Designing a minibinder against a bacterial SRPBCC family protein

The target is a bacterial SRPBCC family protein, with this sequence: MKFSKEITINAPAEKVWDILAHKFTEVGSWARSIPHSVVNNEAQKVNNSPVGGRVCETSIGHISEEFIDYNEEGMTFSFKGVITSIMFSNVISTNTVEVIDENTSKVTVTPSIDLKVLGLLMYPLIRMSLSKTINEVLIDLKYFAENDRPSPEKLATQNNI

The binder starts from this sequence: SNFLNAIRMALIPNFNLDELKEALVEIVEWRGVMERVLPRLQRMLKDGAAKSGEELKRLKEEIEAAKFVIKGWDENYEFVKREVEKAS

A model of the two together, with the target as the first chain:
């Protein structure tokens, strides 16, 4: 299973890249679907990445997300999701920031997941759930990059805890 | 089964009514793809397109996977339909 989602952000690409890449372990501070995130000190850095990986709390459990490719100049990275699952066998996400103009950028997220038999059975629900999660992350990234604070929807998840 | 329904609930716990209805549309679209694929695979098997024991094994596995998926996605549809009724 592989697809792409994108969003246009009214912020300079370098600012968006700083949020996504340099502050990779801080995703839990702005993404509504990730209540908590922390550095994974056991993950090895790749191509001078800022860290080796992160651990995210998600609706499907704690996931270690570890860089497998990193390109500072190209503003792109890929990470693998390290999770024990009866539904998934290979989880990869590629994230790219593109300059549109001085104050506008485009972010593309491309998940790639190999499905086990049970995952294939659940495929339409997995795809819808993942698509919703990625769209929400991109909306929250846009809000955070444009306003320098978490989205109202992100803040609402913290008040319900 | 209760196990499969628990997994289904874990995948859609925060879907609103519009998202649940969209999920029904997605399931129908994906099922439509498999309805076109399965007869083609079955015809390949009948016509002897697999030229080795390994090719034959893979083709049979793909046919069984397609049948399994169609049945499972019909069950996913009925599950989400009930969730739409609850949310209406």
């Amino acid at each position: 299973m592989k697809f792409s989602k994108e969003i246009t952000i009214n912020a300079p690409a370098e600012k968006v890249w700083d949020i996504l890449a340099h502050k990779f372990t801080e995703v839990g501070s702005w993404a509504r679907s990730i209540p908590h995130s922390v550095v994974n000190n056991e993950a090895q850095k790749v191509n001078n990445s800022p860290v080796g990986g992160r651990v995210c709390e998600t609706s499907i459990g704690h996931i270690s997300e570890e860089f497998i490719d990193y390109n500072e100049e190209g503003m792109t990275f890929s990470f693998k999701g390290v999770i024990t699952s009866i539904m998934f066998s290979n989880v990869i996400s590629t994230n790219t920031v593109e300059v549109i103009d001085e104050n506008t950028s485009k972010v593309t997220v491309t998940p790639s997941i190999d499905l086990k038999v049970l995952g294939l059975l659940m495929y339409p629900l997995i795809r819808m759930s993942l698509s919703k999660t990625i769209n929400e992350v991109l909306i929250d990234l846009k809000y955070f990059a444009e306003n320098d604070r978490p989205s109202p929807e992100k803040l609402a998840t913290q008040n319900n805890i | 089964s209760n196990f499969l329904n628990a997994i289904r609930m874990a995948l859609i716990p925060n879907f609103n009514l519009d998202e649940l209805k969209e999920a029904l549309v997605e399931i129908v679209e994906w099922r439509g793809v498999m309805e076109r694929v399965l007869p083609r695979l079955q015809r390949m098997l009948k016509d002897g397109a697999a030229k080795s024991g390994e090719e034959l094994k893979r083709l049979k596995e793909e046919i069984e996977a397609a049948k399994f998926v169609i049945k499972g996605w019909d069950e996913n549809y009925e599950f989400v339909k009930r969730e739409v009724e609850k949310a209406s």

Every structure and every effect on binding described here comes from computation, not experiment.

What does A23L, in the binder's second helix, do to complex formation? It is predicted to favour it strongly. Ala23 reaches only the target's Met128, whereas leucine also lies against Pro124 and Leu125. The binder's Ile12 picks up Leu125 too, although its Leu4 lets go of Leu121. The larger side chain probably fills nonpolar space that alanine leaves empty. This variant becomes the parent sequence, the best design so far, on which further mutations are made and judged.

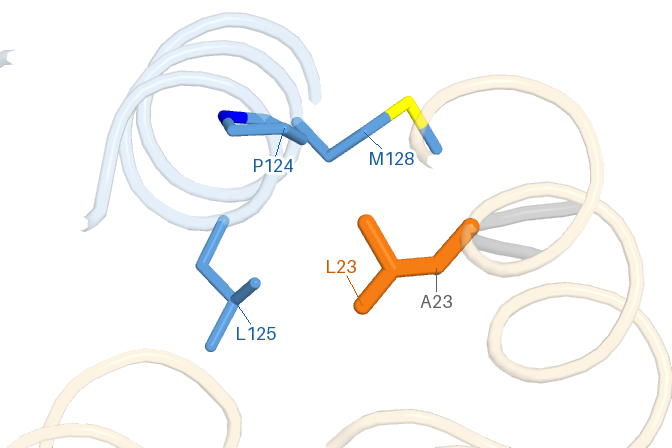
A23L, with the old side chain in gray, the new one in orange, and the target's Pro124, Leu125 and Met128 in blue. Each close-up shows one of several predicted models, with close polar atoms joined by dashes; only those that persist from model to model count as bonds in the text.

Does the binder bind the target better with P39K? Yes, it is predicted to, and the mutation joins the parent sequence. Neither proline nor lysine at this second-helix position keeps in touch with the target. Elsewhere, the binder's Ile12 leaves Leu125, Leu23 leaves Pro124, and Glu26 loses a salt bridge to Arg127. These changes do not explain the gain, though removing a proline may steady the helix.

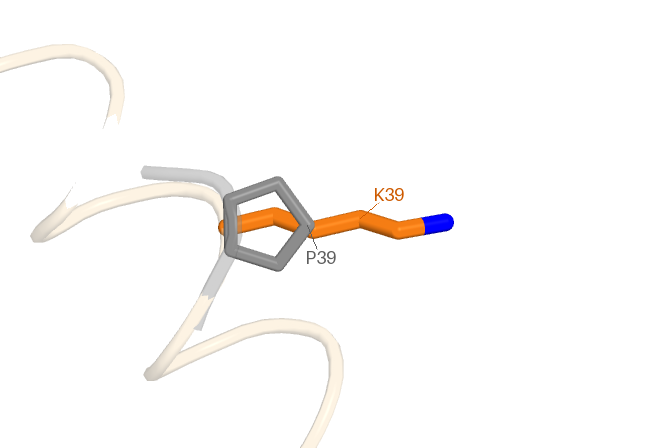
P39K, with the old binder laid onto the new pose and no target residue near enough to draw.

Is I27V favourable or unfavourable for binding? Strongly unfavourable, in the prediction, so Ile27 stays. In the binder's second helix, both isoleucine and the shorter valine rest on the target's Pro124. The contacts offer no clear reason for so large a drop.

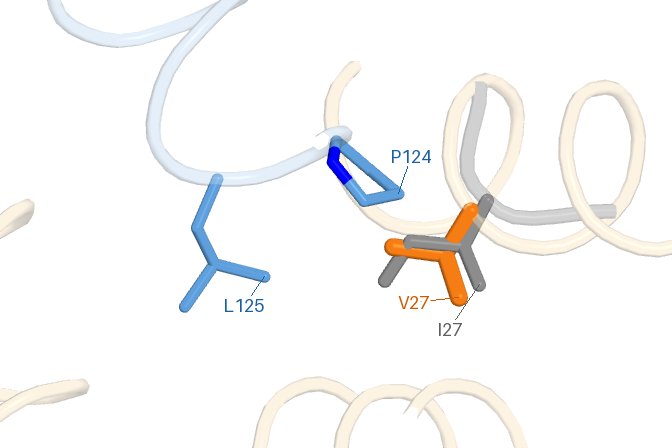
I27V beside the target's Pro124 and Leu125.

Would you call E61K a help, a hindrance, or neither? Neither, really: predicted binding is about the same, and the parent sequence keeps Glu61. This third-helix position makes no lasting contact with the target as glutamate or as lysine, which is probably why reversing its charge matters so little.

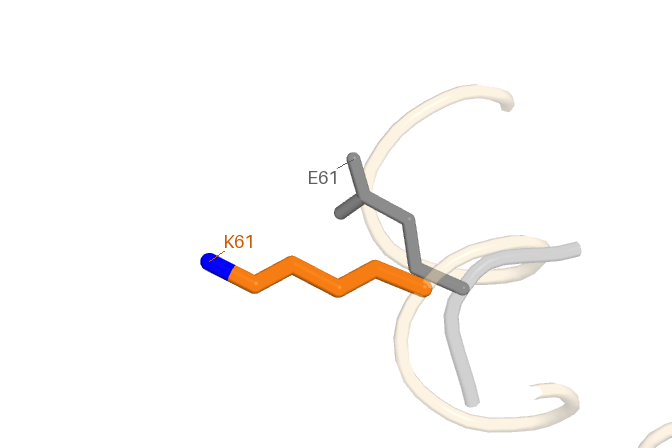
E61K, with no target residue close enough to be shown.

Is binding better after N76D, or not? Not better; it is computed to be about unchanged, and Asn76 is retained. From the binder's third helix, asparagine hydrogen-bonds to the backbone of the target's Leu121 and lies against Leu125. Aspartate keeps the Leu125 contact but has no side-chain hydrogen to donate. Its bond to Leu121 disappears, as does the one from the binder's Trp73, which suggests that these bonds contribute little here.

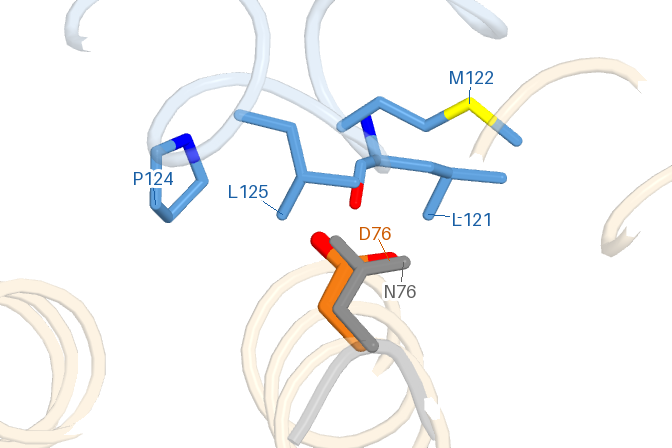
N76D among the target's Leu121, Met122, Pro124 and Leu125.

How does complex formation fare with R8E? It is predicted to be strongly disfavoured, and the mutation is dropped. Arg8, in the binder's first helix, lies across the target's Met122 and Leu125, but the glutamate variant cannot be placed reliably on the target. Arginine's long hydrocarbon stem may cover these nonpolar residues in a way that a shorter, negatively charged side chain cannot.

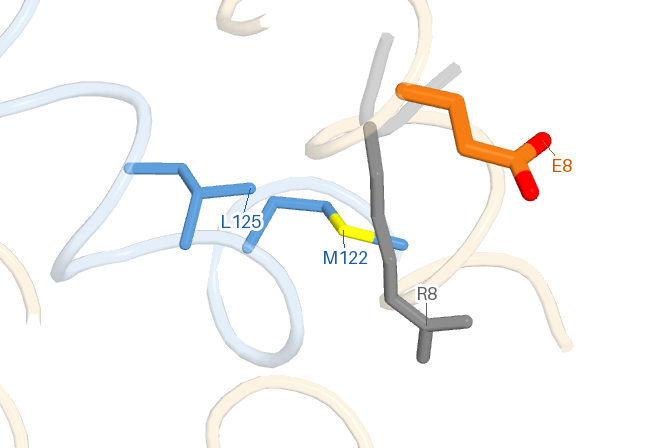
R8E near the target's Met122 and Leu125, with the variant laid onto the earlier design's pose.

Does L4S make the binder bind better? No, the prediction is much worse, so Leu4 remains. This first-helix leucine meets the target's Met122, and with serine no convincing bound arrangement emerges. A small polar side chain is presumably a poor partner for the greasy methionine, and serine also supports a helix less well.

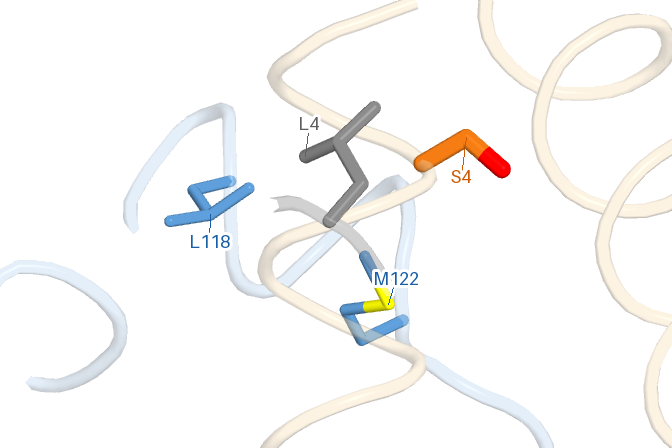
L4S laid onto the earlier design's pose, next to the target's Leu118 and Met122.

Does L11P work for binding or against it? Heavily against it, by the prediction, and the variant is discarded. Leu11, in the binder's first helix, nestles among the target's Met87, Met122, Leu125 and Ile126, while its backbone hydrogen-bonds to Ser129. With proline, the binder's position becomes uncertain. Proline lacks both leucine's reach and a backbone NH, so it could spoil the packing and distort the helix at once.

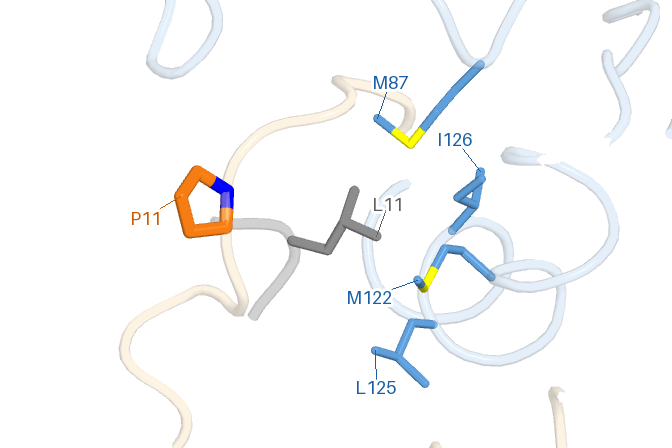
L11P on the earlier design's pose, with the target's Met87, Met122, Leu125 and Ile126.

What is your verdict on F15Q: help, hindrance or neither? A major predicted hindrance, so Phe15 is kept. From the loop after the binder's first helix, its ring lies against the target's Met128, Ser129 and Lys132. Glutamine only grazes Met128 and Lys132, and the binder's Ile7 loses Met87. A broad nonpolar ring seems to suit the methionine and the lysine's stem better than a flexible amide does.

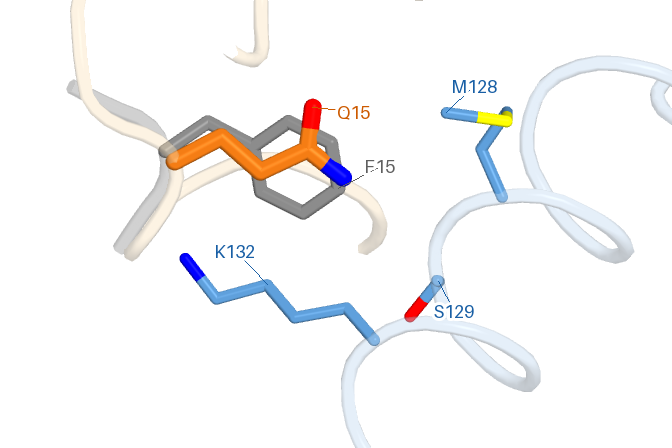
F15Q alongside the target's Met128, Ser129 and Lys132.

Is binding better with F15Y and F68M together? No, it is predicted to be far worse, and neither is adopted. The binder's Phe15 covers Met128, Ser129 and Lys132, and its third-helix Phe68 rests on Leu121; the double variant has no dependable bound model. Tyrosine adds a polar hydroxyl, while methionine gives up a flat ring. Either or both could be responsible.

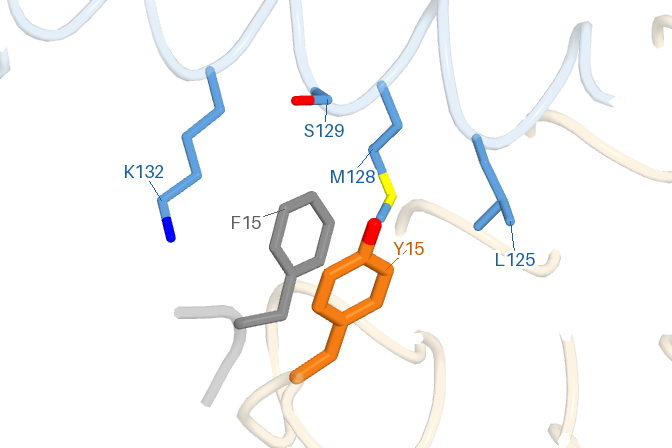
F15Y with the target's Leu125, Met128, Ser129 and Lys132.

What would you expect E19K to do to complex formation? It is predicted to disfavour it sharply, leaving Glu19 in place. This glutamate in the binder's second helix lies against the target's Lys132 and forms a salt bridge with it. The lysine variant finds no trustworthy placement, plausibly because attraction has turned into repulsion between positive charges.

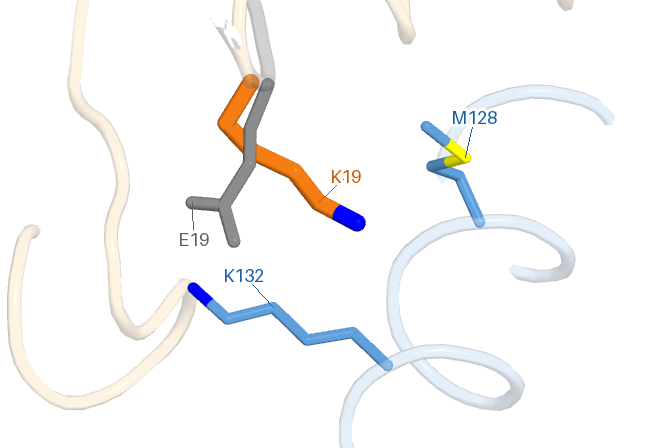
E19K near the target's Met128 and Lys132, with the variant superimposed on the earlier design's pose.

Does the binder bind better with E26R and W73I together? Yes, predicted binding improves, and both enter the parent sequence. In the second helix, Glu26 rests on the target's Met128, whereas arginine just brushes Pro124 and Met128. In the third, Trp73 hydrogen-bonds to the backbone of Leu120 and Leu121 and lies against Leu121, Tyr123 and Pro124, whereas isoleucine scarcely reaches Leu121.

Both positions thus lose contact, and the binder's Leu11 also leaves Met87 while its Trp30 leaves Arg127. However, its Leu23 regains Pro124, and its Ile12 and Ile27 now meet Leu125. The binder may be settling more closely around that leucine, but the gain cannot be assigned to either mutation alone.

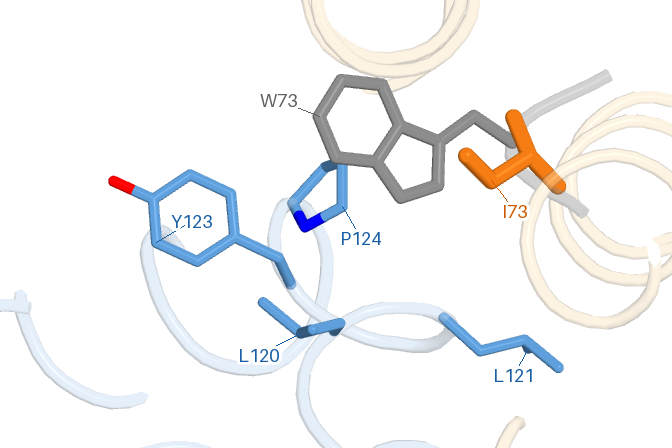
W73I beside the target's Leu120, Leu121, Tyr123 and Pro124.

Is I27T favourable or unfavourable? Neither; it looks neutral in the prediction, and Ile27 is retained. The binder's isoleucine now contacts the target's Pro124 and Leu125, while threonine only skims Pro124. Threonine is about the size of valine, which fared badly in an earlier parent sequence, so size alone cannot explain this position. The intervening mutations may have changed what it tolerates.

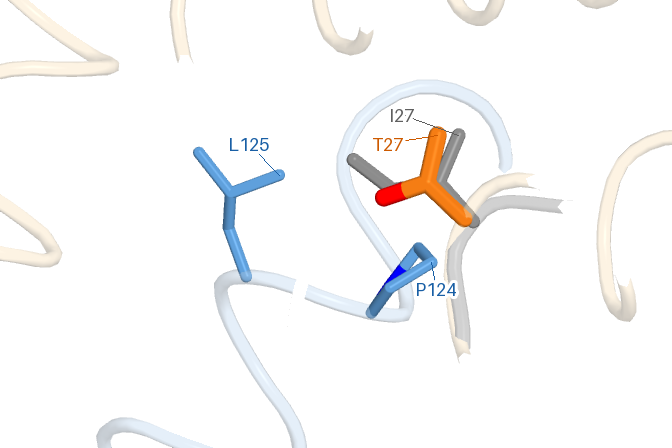
I27T next to the target's Pro124 and Leu125.

Is R8N a help, a hindrance, or neither? A large hindrance to predicted binding, so Arg8 stays. Asparagine hardly reaches the target's Met122 and Leu125, which arginine covers. The binder's Leu11 also loses Ile126 and its backbone bond to Ser129, and Ile12 loses Leu125. New contacts from the binder's Leu4 and Ile73 to Leu121, and from Phe15 to Leu125, evidently do not compensate. As with glutamate, a shorter polar side chain seems unable to seat the first helix properly.

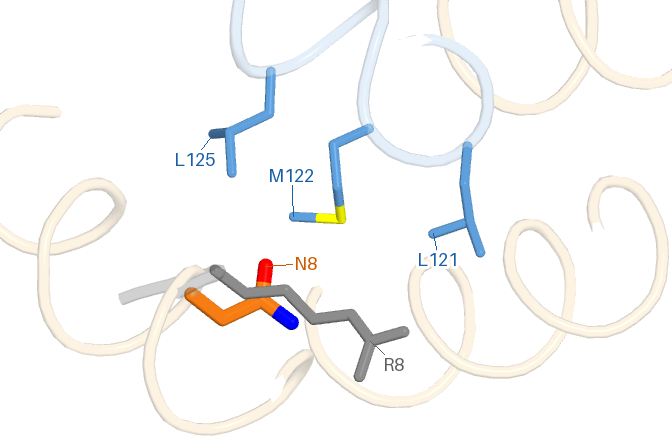
R8N with the target's Leu121, Met122 and Leu125.

Is binding better after I12Y, or not? It is computed to be much worse, and the mutation is set aside. Ile12, in the loop following the binder's first helix, sits on the target's Leu125. Tyrosine gives up that contact and only glances off Ser129, while the binder's Leu4 loses Met122. The ring may be too bulky for the place isoleucine occupies.

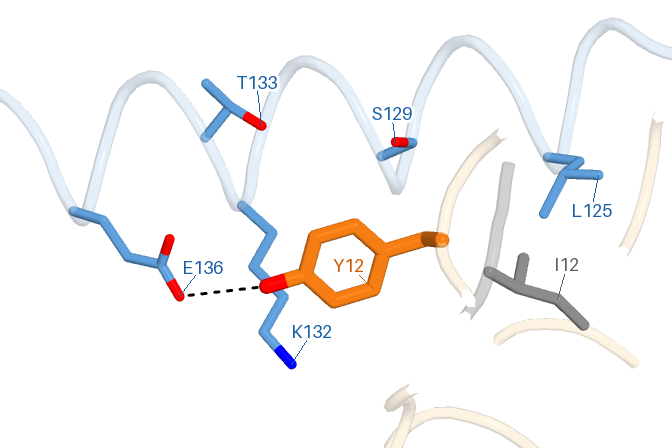
I12Y among the target's Leu125, Ser129, Lys132, Thr133 and Glu136.

How do R8M and W30M together affect complex formation? They are predicted to disfavour it greatly, and the parent sequence is unchanged. The binder's Arg8 covers Met122 and Leu125, while its second-helix Trp30 lies against Leu120, Tyr123 and Pro124 and hydrogen-bonds to the Leu120 backbone. With methionine at both positions, the model yields no reliable complex. Methionine lacks arginine's charge as well as tryptophan's ring and hydrogen-bond donor, but the effects cannot be separated.

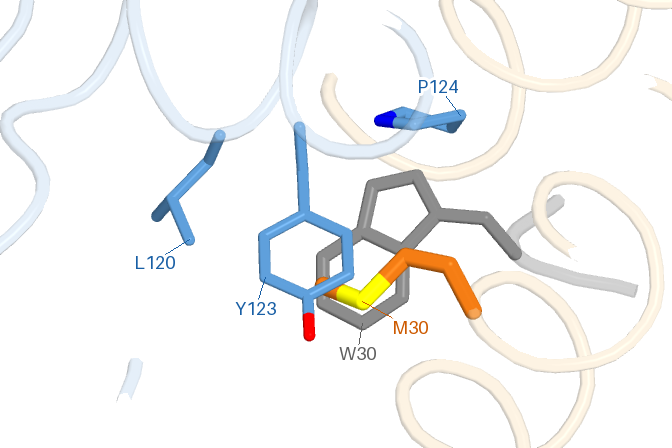
W30M near the target's Leu120, Tyr123 and Pro124.

The best design carries A23L, E26R, P39K and W73I, has a confidently modelled interface, and is predicted to bind far better than the starting design. Its sequence is: SNFLNAIRMALIPNFNLDELKELLVRIVEWRGVMERVLKRLQRMLKDGAAKSGEELKRLKEEIEAAKFVIKGIDENYEFVKREVEKAS

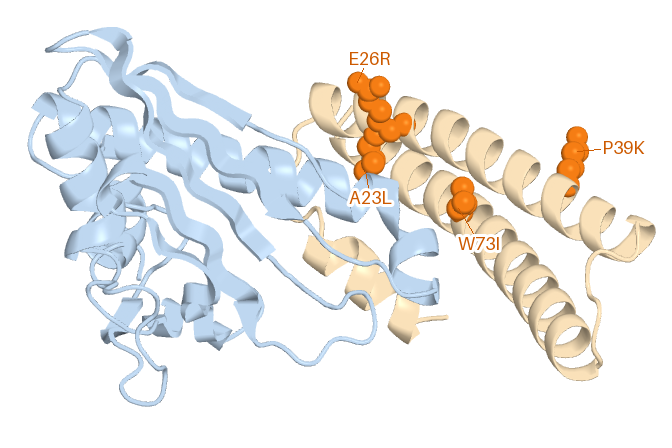
The whole final complex, with the target in pale blue, the binder in pale orange, and side chains that differ from the start as orange spheres.

For this target, the predictions favour a binder that covers the largely nonpolar helical surface from Leu120 to Met128. On the binder, that means leucines at 4 and 11 against Met122, arginine at 8 across Met122 and Leu125, isoleucine at 12 on Leu125, and leucine rather than alanine at 23, spanning Pro124, Leu125 and Met128. Phenylalanine at 15 and negatively charged glutamate at 19 suit the region around the target's Lys132. Isoleucine is a safe choice at 27. Trp30 and Phe68 also seem worth keeping, though each was changed only alongside another mutation.

The predictions argue against short polar side chains at binder positions 4 and 8, proline at 11, tyrosine at 12, glutamine at 15, positive charge at 19 and, at least in one background, valine at 27. They favour lysine over proline at 39, away from the interface, and Arg26 with Ile73 as a pair, while leaving some freedom at 61 and 76.